Client: The target is an N-acetyltransferase from Streptomyces: MCFEYVCPALPAQPQAVSILDAAHHPVGCLEYQVCHVCRIGYVANIAVATHWQGQGLGRQALHTAMAPCRGYAWSTSRQSSEGRRFFAAMEEETEVAFPPAGMRCSHMTS

The starting antibody Fv is: VH: QVQLVQSGAEVKKPGASVKVSCKASGYTSTLDITHWVRQAPGQGLEWMGYIFPVVGQKNYHQNFKDRVTMTRDTSISTAYMELSRLRSDDTAVYYCARSDIGSDNPFAFVPWGQGTTVTVSS VL: DIVMSQSPSSLSASVGDRVTITCKSSQSLDHEEYEYTLVAWYQQKPGKSPKLLIYWASNRESGVPDRFSGSGSGTDFTLTISSLQPEDFATYYCQQLLPDYTFGQGTKLEIK

Computed backbone of the complex, before any changes:
């Protein structure tokens, strides 16, 4: 598995981590925003194709997105029941909170 | 069912650019990939690249990477392929095709658009 | 690039015949991580877009008649039409499903 950054069009605009298999097929993605001025991150969506679920790929994609953002505050869009379980596990693992329906700064929304 | 509808035929001169659109209608998934494939008259199928529309990730075939740009507008479920610095040997039918990674047949191309004929002549 | 060598390039046959089209890849398309063989077959009629027949070497796409079958593994793949019908006269393409998704050159199947 390979986790590839997709750069935003402009600073703080939507970006992604693509999840690629060994053959470089896309099999999932993490959609997010990061503002380096405000030092915040916002996770909009995590999707993993059914055949590849249950392998921790969402977890790895989130670690990839967070790696250059040490000490940032994070939040998410609204969370399904599956999303709540996922982010609860990630909060325990990383000691970073991921509150649902979270804040985005003016740089992310302009 | 998903349908792919492409923009109409184009006639271009050498050195120009062409931008072909591919609109998806019906049910689409987050994990839909749009591929572009061309077919010169009397010739076979040539894969040009893909775009992953949800995230905007792209993968271009080596032969096209200097001249092709693949984009999307997710608000209207439309993907675009632009080919620049056209030559006479770019005369072909250009297809979009979908793969749904979340389906039972990931990576296979289904459905295809109807094709867009691009003619490059002086 | 993975090369897909398709044969024959053209073929004449009669309604009711059994037809076999072969495709050979320059490297194995069996993937150890996936228990899948990454090959598809398409039918294309003149003036029309390609239509998926077979995915992952042997799985028939929904709505495809059971006279179409695919087989093979490793580097050697076969599409078989068990009893040709008038609507089966077309060009057939194999495709490998790794990036860069290379197609064979096609087999034109003509009425005799």
């Amino acid at each position: 598995m390979c986790f590839e950054y997709v750069c935003p069009a402009l600073p703080a605009q939507p970006q992604a981590v693509s999840i690629l298999d060994a053959a470089h097929h896309p099999v999932g993605c993490l959609e997010y925003q990061v503002c380096h001025v405000c030092r915040i991150g916002y996770v909009a969506n995590i999707a993993v194709a059914t055949h590849w679920q249950g392998q921790g790929l969402g977890r790895q994609a989130l670690h990839t997105a967070m790696a250059p953002c040490r000490g940032y505050a994070w939040s998410t869009s609204r969370q399904s029941s599956e999303g709540r379980r996922f982010f609860a596990a990630m909060e325990e693992e990383t000691e970073v909170a991921f509150p649902p329906a979270g804040m985005r700064c003016s740089h992310m929304t302009s | 069912q998903v349908q792919l509808v492409q923009s109409g035929a184009e006639v271009k001169k050498p050195g120009a650019s062409v931008k072909v659109s591919c609109k998806a209608s019906g049910y689409t998934s987050t994990l839909d990939i749009t591929h572009w494939v061309r077919q010169a008259p009397g010739q076979g199928l040539e894969w040009m690249g893909y775009i992953f529309p949800v995230v905007g990730q792209k993968n271009y075939h080596q032969n096209f990477k200097d001249r092709v740009t693949m984009t999307r507008d997710t608000s209207i479920s439309t993907a675009y392929m632009e080919l620049s610095r056209l030559r006479s040997d770019d005369t072909a039918v250009y297809y979009c095709a979908r793969s749904d990674i979340g389906s039972d047949n990931p990576f296979a191309f289904v459905p295809w658009g109807q094709g867009t004929t691009v003619t490059v002549s002086s | 690039d993975i090369v897909m060598s398709q044969s024959p390039s053209s073929l004449s046959a009669s309604v009711g015949d059994r037809v076999t089209i072969t495709c050979k890849s320059s490297q194995s398309l069996d993937h150890e991580e996936y228990e899948y063989t990454l090959v598809a077959w398409y039918q294309q009629k003149p003036g029309k877009s390609p239509k998926l027949l077979i995915y992952w070497a042997s799985n028939r796409e929904s709505g495809v008649p059971d006279r179409f079958s695919g087989s093979g593994s490793g580097t050697d793949f076969t599409l078989t039409i068990s009893s040709l019908q008038p609507e089966d006269f077309a060009t057939y393409y194999c495709q490998q499903l790794l990036p860069d998704y290379t197609f064979g050159q096609g087999t034109k199947l003509e009425i005799k």

Consultant: Every structure and outcome here is predicted by computation rather than measured.

Client: Numbering sequentially along each chain, what does heavy-chain Leu31Tyr + Phe107Tyr do?

Consultant: Predicted affinity is far lower, so the starting design remains the current lead. There, Leu31 in CDR-H1 rests against target Ala47 and Ala49, and Phe107 in CDR-H3 against target His25 and Trp52. Both mutations add bulk and a hydroxyl, but the candidate cannot be placed reliably, so neither can be singled out.

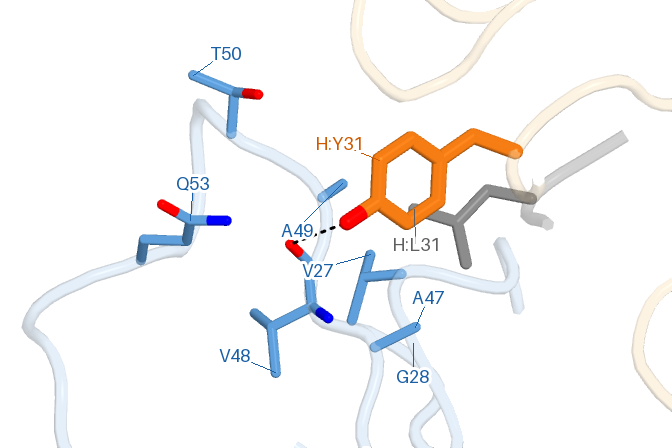
Heavy-chain Leu31Tyr, with the old side chain gray, the new one orange, and target residues including Ala47 and Ala49 blue. Only one of the repeated predictions is pictured each time, with dashes for its possible hydrogen bonds; some don't hold up in repeat predictions, and the text doesn't count them.

Client: What about heavy-chain Val54Ala + Pro106Leu with light-chain Pro99Ser?

Consultant: The modelled interface improves, and this becomes the current lead. Heavy-chain Leu106 covers the target's helical His51 and Trp52, as proline did. Heavy-chain position 54 now only grazes target Glu31, and light-chain position 99 eases off target His25, while neighboring Leu98 gains a backbone hydrogen bond to that histidine. Removing the light-chain proline may let CDR-L3 settle differently, though no mutation is tested alone.

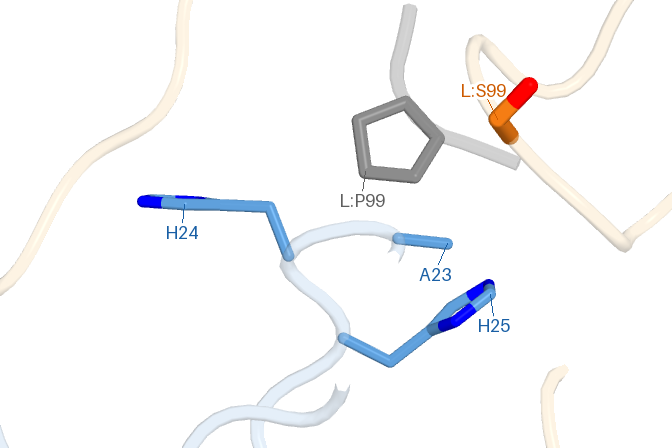
Light-chain Pro99Ser beside target Ala23, His24 and His25.

Client: And heavy-chain Leu31Tyr with light-chain Glu33Asp + Tyr34Leu?

Consultant: That is predicted to weaken binding. Heavy-chain Tyr31 keeps target Ala47 but loses Ala49. In CDR-L1, Asp33 gives up a faint contact with target Gln55. Light-chain Leu34 lies against target His51 and Trp52 but lacks tyrosine's hydrogen bonds to Gln55 and the His51 backbone. Light-chain Tyr36 also loses its bond to His51, so the cost may be shared.

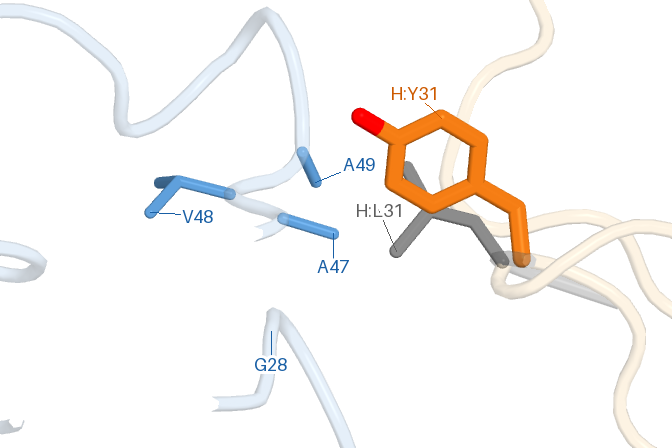
Heavy-chain Leu31Tyr near target Gly28, Ala47, Val48 and Ala49.

Client: How does heavy-chain Thr30Val with light-chain Glu33Thr fare?

Consultant: Predicted affinity is lower. Thr30 in CDR-H1 hydrogen-bonds to target Asn45 and sits against Ala47. Valine has a similar shape without the hydroxyl, and only brushes them. That plausibly matters more than light-chain position 33 leaving target Gln55, but the effects are not separated.

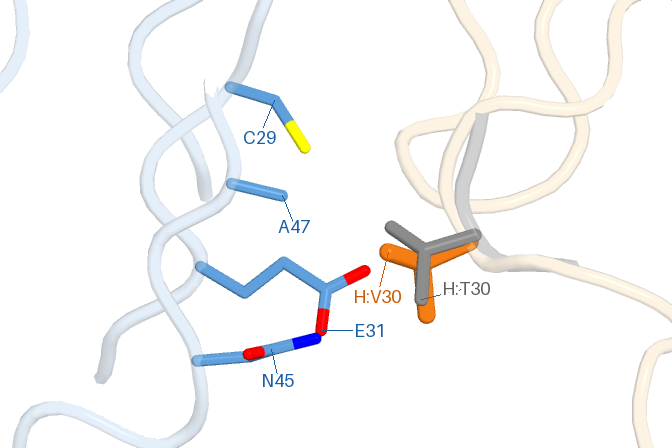
Heavy-chain Thr30Val with target Cys29, Glu31, Asn45 and Ala47.

Client: What happens with light-chain Leu98Ile?

Consultant: The modelled interface deteriorates. This CDR-L3 position keeps its backbone hydrogen bond to target His25, while heavy-chain Asn59 loses contact with target His24. Isoleucine branches closer to the backbone and may shift the fit.

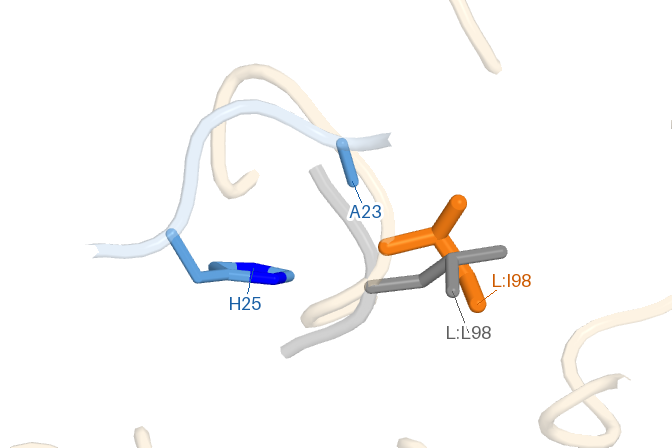
Light-chain Leu98Ile next to target Ala23 and His25.

Client: And heavy-chain Val55Lys + Phe107Met?

Consultant: The pair is predicted to weaken binding greatly. In the current lead, Val55 in CDR-H2 nestles against target Ala16 and Cys29. A long, charged lysine may fit poorly there, and methionine offers no ring to target His25 and Trp52. Both are inferences, since no dependable bound arrangement emerges.

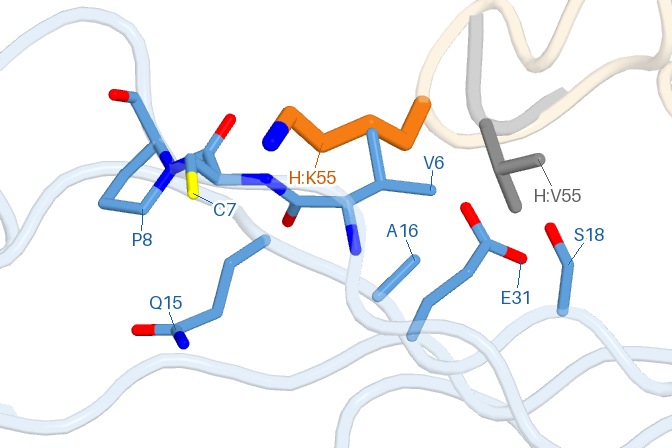
Heavy-chain Val55Lys laid onto the current lead's pose, near target Ala16, Ser18 and Glu31.

Client: What comes of heavy-chain Tyr50Phe + Phe107Trp?

Consultant: Predicted affinity is much lower. Phe50 in CDR-H2 still meets target Pro26, but without the hydroxyl it loses the hydrogen bonds to target His24, which heavy-chain Asn59 also leaves. Trp107 retains target His25 and Trp52 and reaches Val27 too. The lost bonds, the larger ring or both could be responsible.

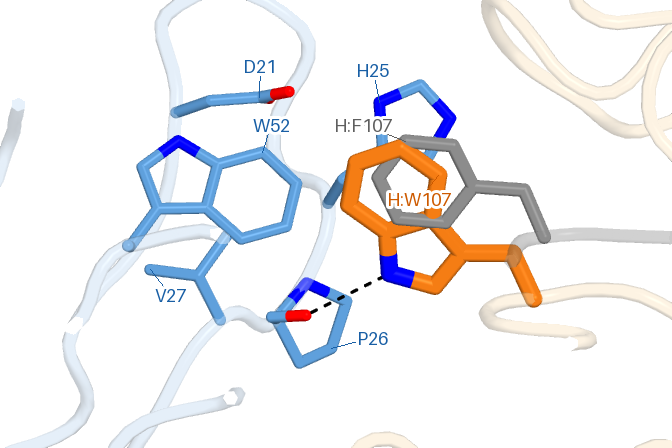
Heavy-chain Phe107Trp among target His25, Val27 and Trp52.

Client: How about light-chain Leu97Thr?

Consultant: It is predicted to weaken binding. The backbone hydrogen bond from this CDR-L3 position to target His25 persists, and light-chain Tyr34 even gains contact with target Asp21. The contacts do not explain the decline.

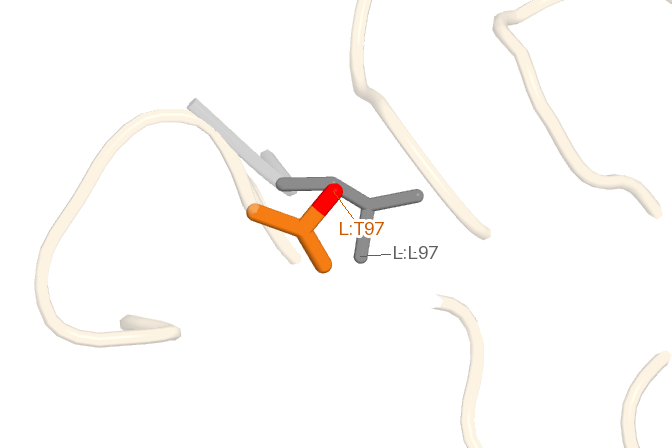
Light-chain Leu97Thr, with no target residue close enough to draw.

Client: What does heavy-chain Leu31Tyr + Phe107Tyr do on the current lead?

Consultant: Here too the modelled interface deteriorates, though less severely. Tyr31 hydrogen-bonds to target Glu31 and Asn45, and Tyr107 to target Asp21 and Trp52. However, heavy-chain Thr30, Ile101 and Leu106 lose their packing against target Ala47, Pro26 and Trp52, respectively. The new polar contacts apparently fail to repay the disturbed fit.

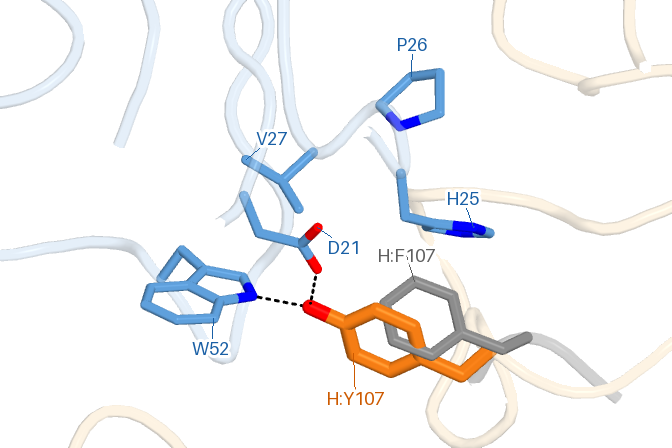
Heavy-chain Phe107Tyr with target Asp21, His25, Val27 and Trp52.

Client: And heavy-chain Thr30Gln + Tyr50Val + Phe107Thr?

Consultant: Predicted affinity is far lower, and the candidate has no trustworthy placement. It lengthens the side chain that bonded to target Asn45, and removes the rings that met target His24 and Pro26 at one site and His25 and Trp52 at another. Any of these could contribute.

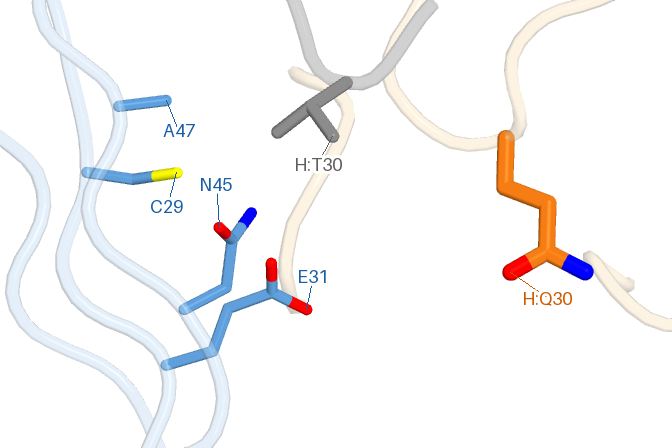
Heavy-chain Thr30Gln overlaid on the current lead's pose, beside target Asn45 and Ala47.

Client: What about heavy-chain Phe107Asn with light-chain Leu98Glu + Ser99Gly?

Consultant: The modelled interface deteriorates sharply. The small, polar Asn107 scarcely reaches target His25, and both it and heavy-chain Leu106 lose target Trp52. Light-chain Glu98 drops the backbone hydrogen bond to His25, although Gly99 forms one. Uncovering the target's rings is a likely cost, with the added charge another possibility.

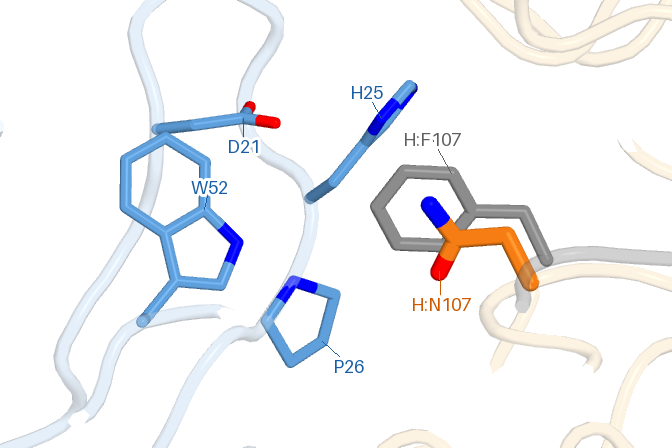
Heavy-chain Phe107Asn near target Asp21, His25, Pro26 and Trp52.

Client: And heavy-chain Phe107Ser alone?

Consultant: This mutation is predicted to weaken binding greatly, leaving no reliable pose. Serine presumably cannot span target His25 and Trp52 as the phenyl ring does. With nothing else changed, this candidate shows that the modelled interface depends on Phe107.

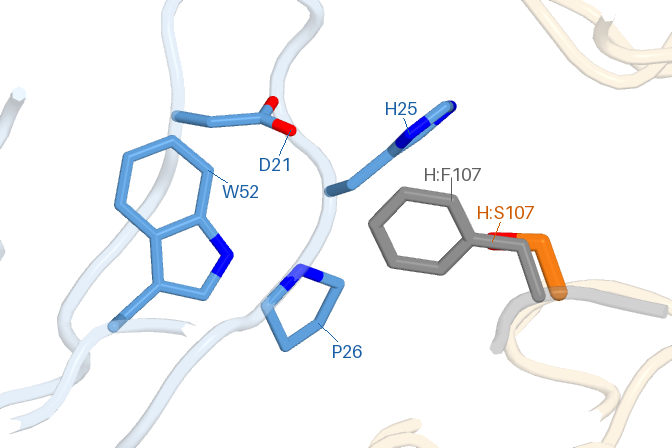
Heavy-chain Phe107Ser alongside target Asp21, His25, Pro26 and Trp52.

Client: How does heavy-chain Val55Thr fare?

Consultant: Predicted affinity is higher, making this the current lead. Threonine preserves valine's fit against target Ala16 and Cys29 and adds a hydrogen bond to Ser18 on a target strand. Nearby, heavy-chain Gln57 gains hydrogen bonds to target Glu4 and Ser18. The hydroxyl seems to help because it finds a partner without adding bulk.

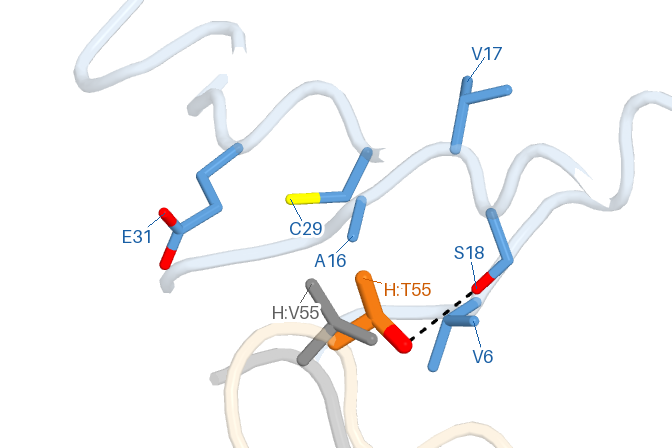
Heavy-chain Val55Thr with target Ala16, Ser18 and Cys29.

Client: What happens with heavy-chain Ile33Val and light-chain Tyr34Leu together?

Consultant: They are predicted to strengthen binding, and the candidate becomes the current lead. Val33 in CDR-H1 stays against target Pro26. Light-chain Leu34 gives up the hydrogen bond that tyrosine now made to target Asp21, but packs against His51 as well as Trp52. Some heavy-chain contact with target His24 is lost, so the contacts only partly explain the gain. Leucine may suit this helix, yet Tyr34Leu also appeared in a candidate with lower predicted affinity and cannot take the credit alone.

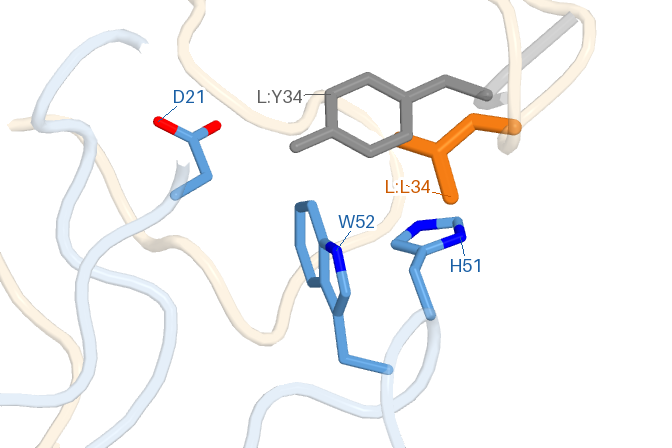
Light-chain Tyr34Leu beside target Asp21, His51 and Trp52.

Client: Which design comes out best overall?

Consultant: That candidate, whose predicted affinity is far higher than the starting design's. It carries heavy-chain Ile33Val + Val54Ala + Val55Thr + Pro106Leu and light-chain Tyr34Leu + Pro99Ser: VH: QVQLVQSGAEVKKPGASVKVSCKASGYTSTLDVTHWVRQAPGQGLEWMGYIFPATGQKNYHQNFKDRVTMTRDTSISTAYMELSRLRSDDTAVYYCARSDIGSDNLFAFVPWGQGTTVTVSS VL: DIVMSQSPSSLSASVGDRVTITCKSSQSLDHEELEYTLVAWYQQKPGKSPKLLIYWASNRESGVPDRFSGSGSGTDFTLTISSLQPEDFATYYCQQLLSDYTFGQGTKLEIK

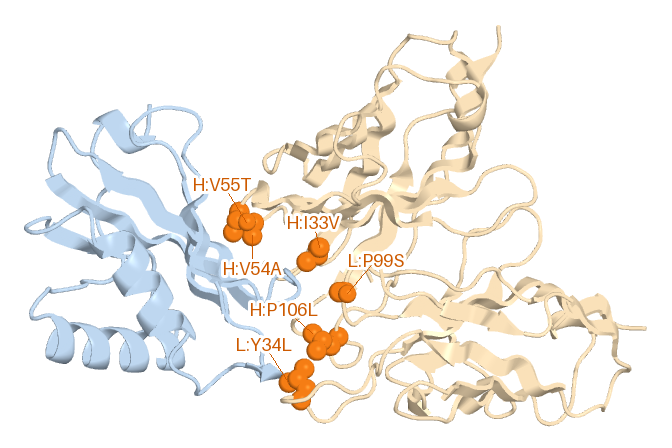
The whole final complex, with the target pale blue, the binder pale orange and the mutated side chains as orange spheres.

Client: So what does this target want from a binder?

Consultant: The predictions favor surrounding the target loop at His24, His25 and Pro26. Heavy-chain Phe107 bridges His25 and target Trp52, and every candidate replacing it fares worse, although only serine is tested alone. Light-chain Tyr101 and the backbones of Leu97 and Leu98 hydrogen-bond to His25. Heavy-chain Val33, Tyr50, Phe52 and Ile101 give Pro26 a nonpolar cover, with Tyr50 also bonding to the His24 backbone.

Around that core, the favored design has leucines at heavy-chain 106 and light-chain 34 against target His51 and Trp52, and at heavy-chain 31 against target Ala47 and Ala49. Compact threonines at heavy-chain 30 and 55 supply hydroxyls to target Asn45 and Ser18, supported by heavy-chain Gln57. The predictions argue against shrinking heavy-chain 107, against the beta-branched replacements at light-chain 97 and 98, and, less directly, against tyrosine at heavy-chain 31. They favor new hydrogen bonds where the existing packing survives.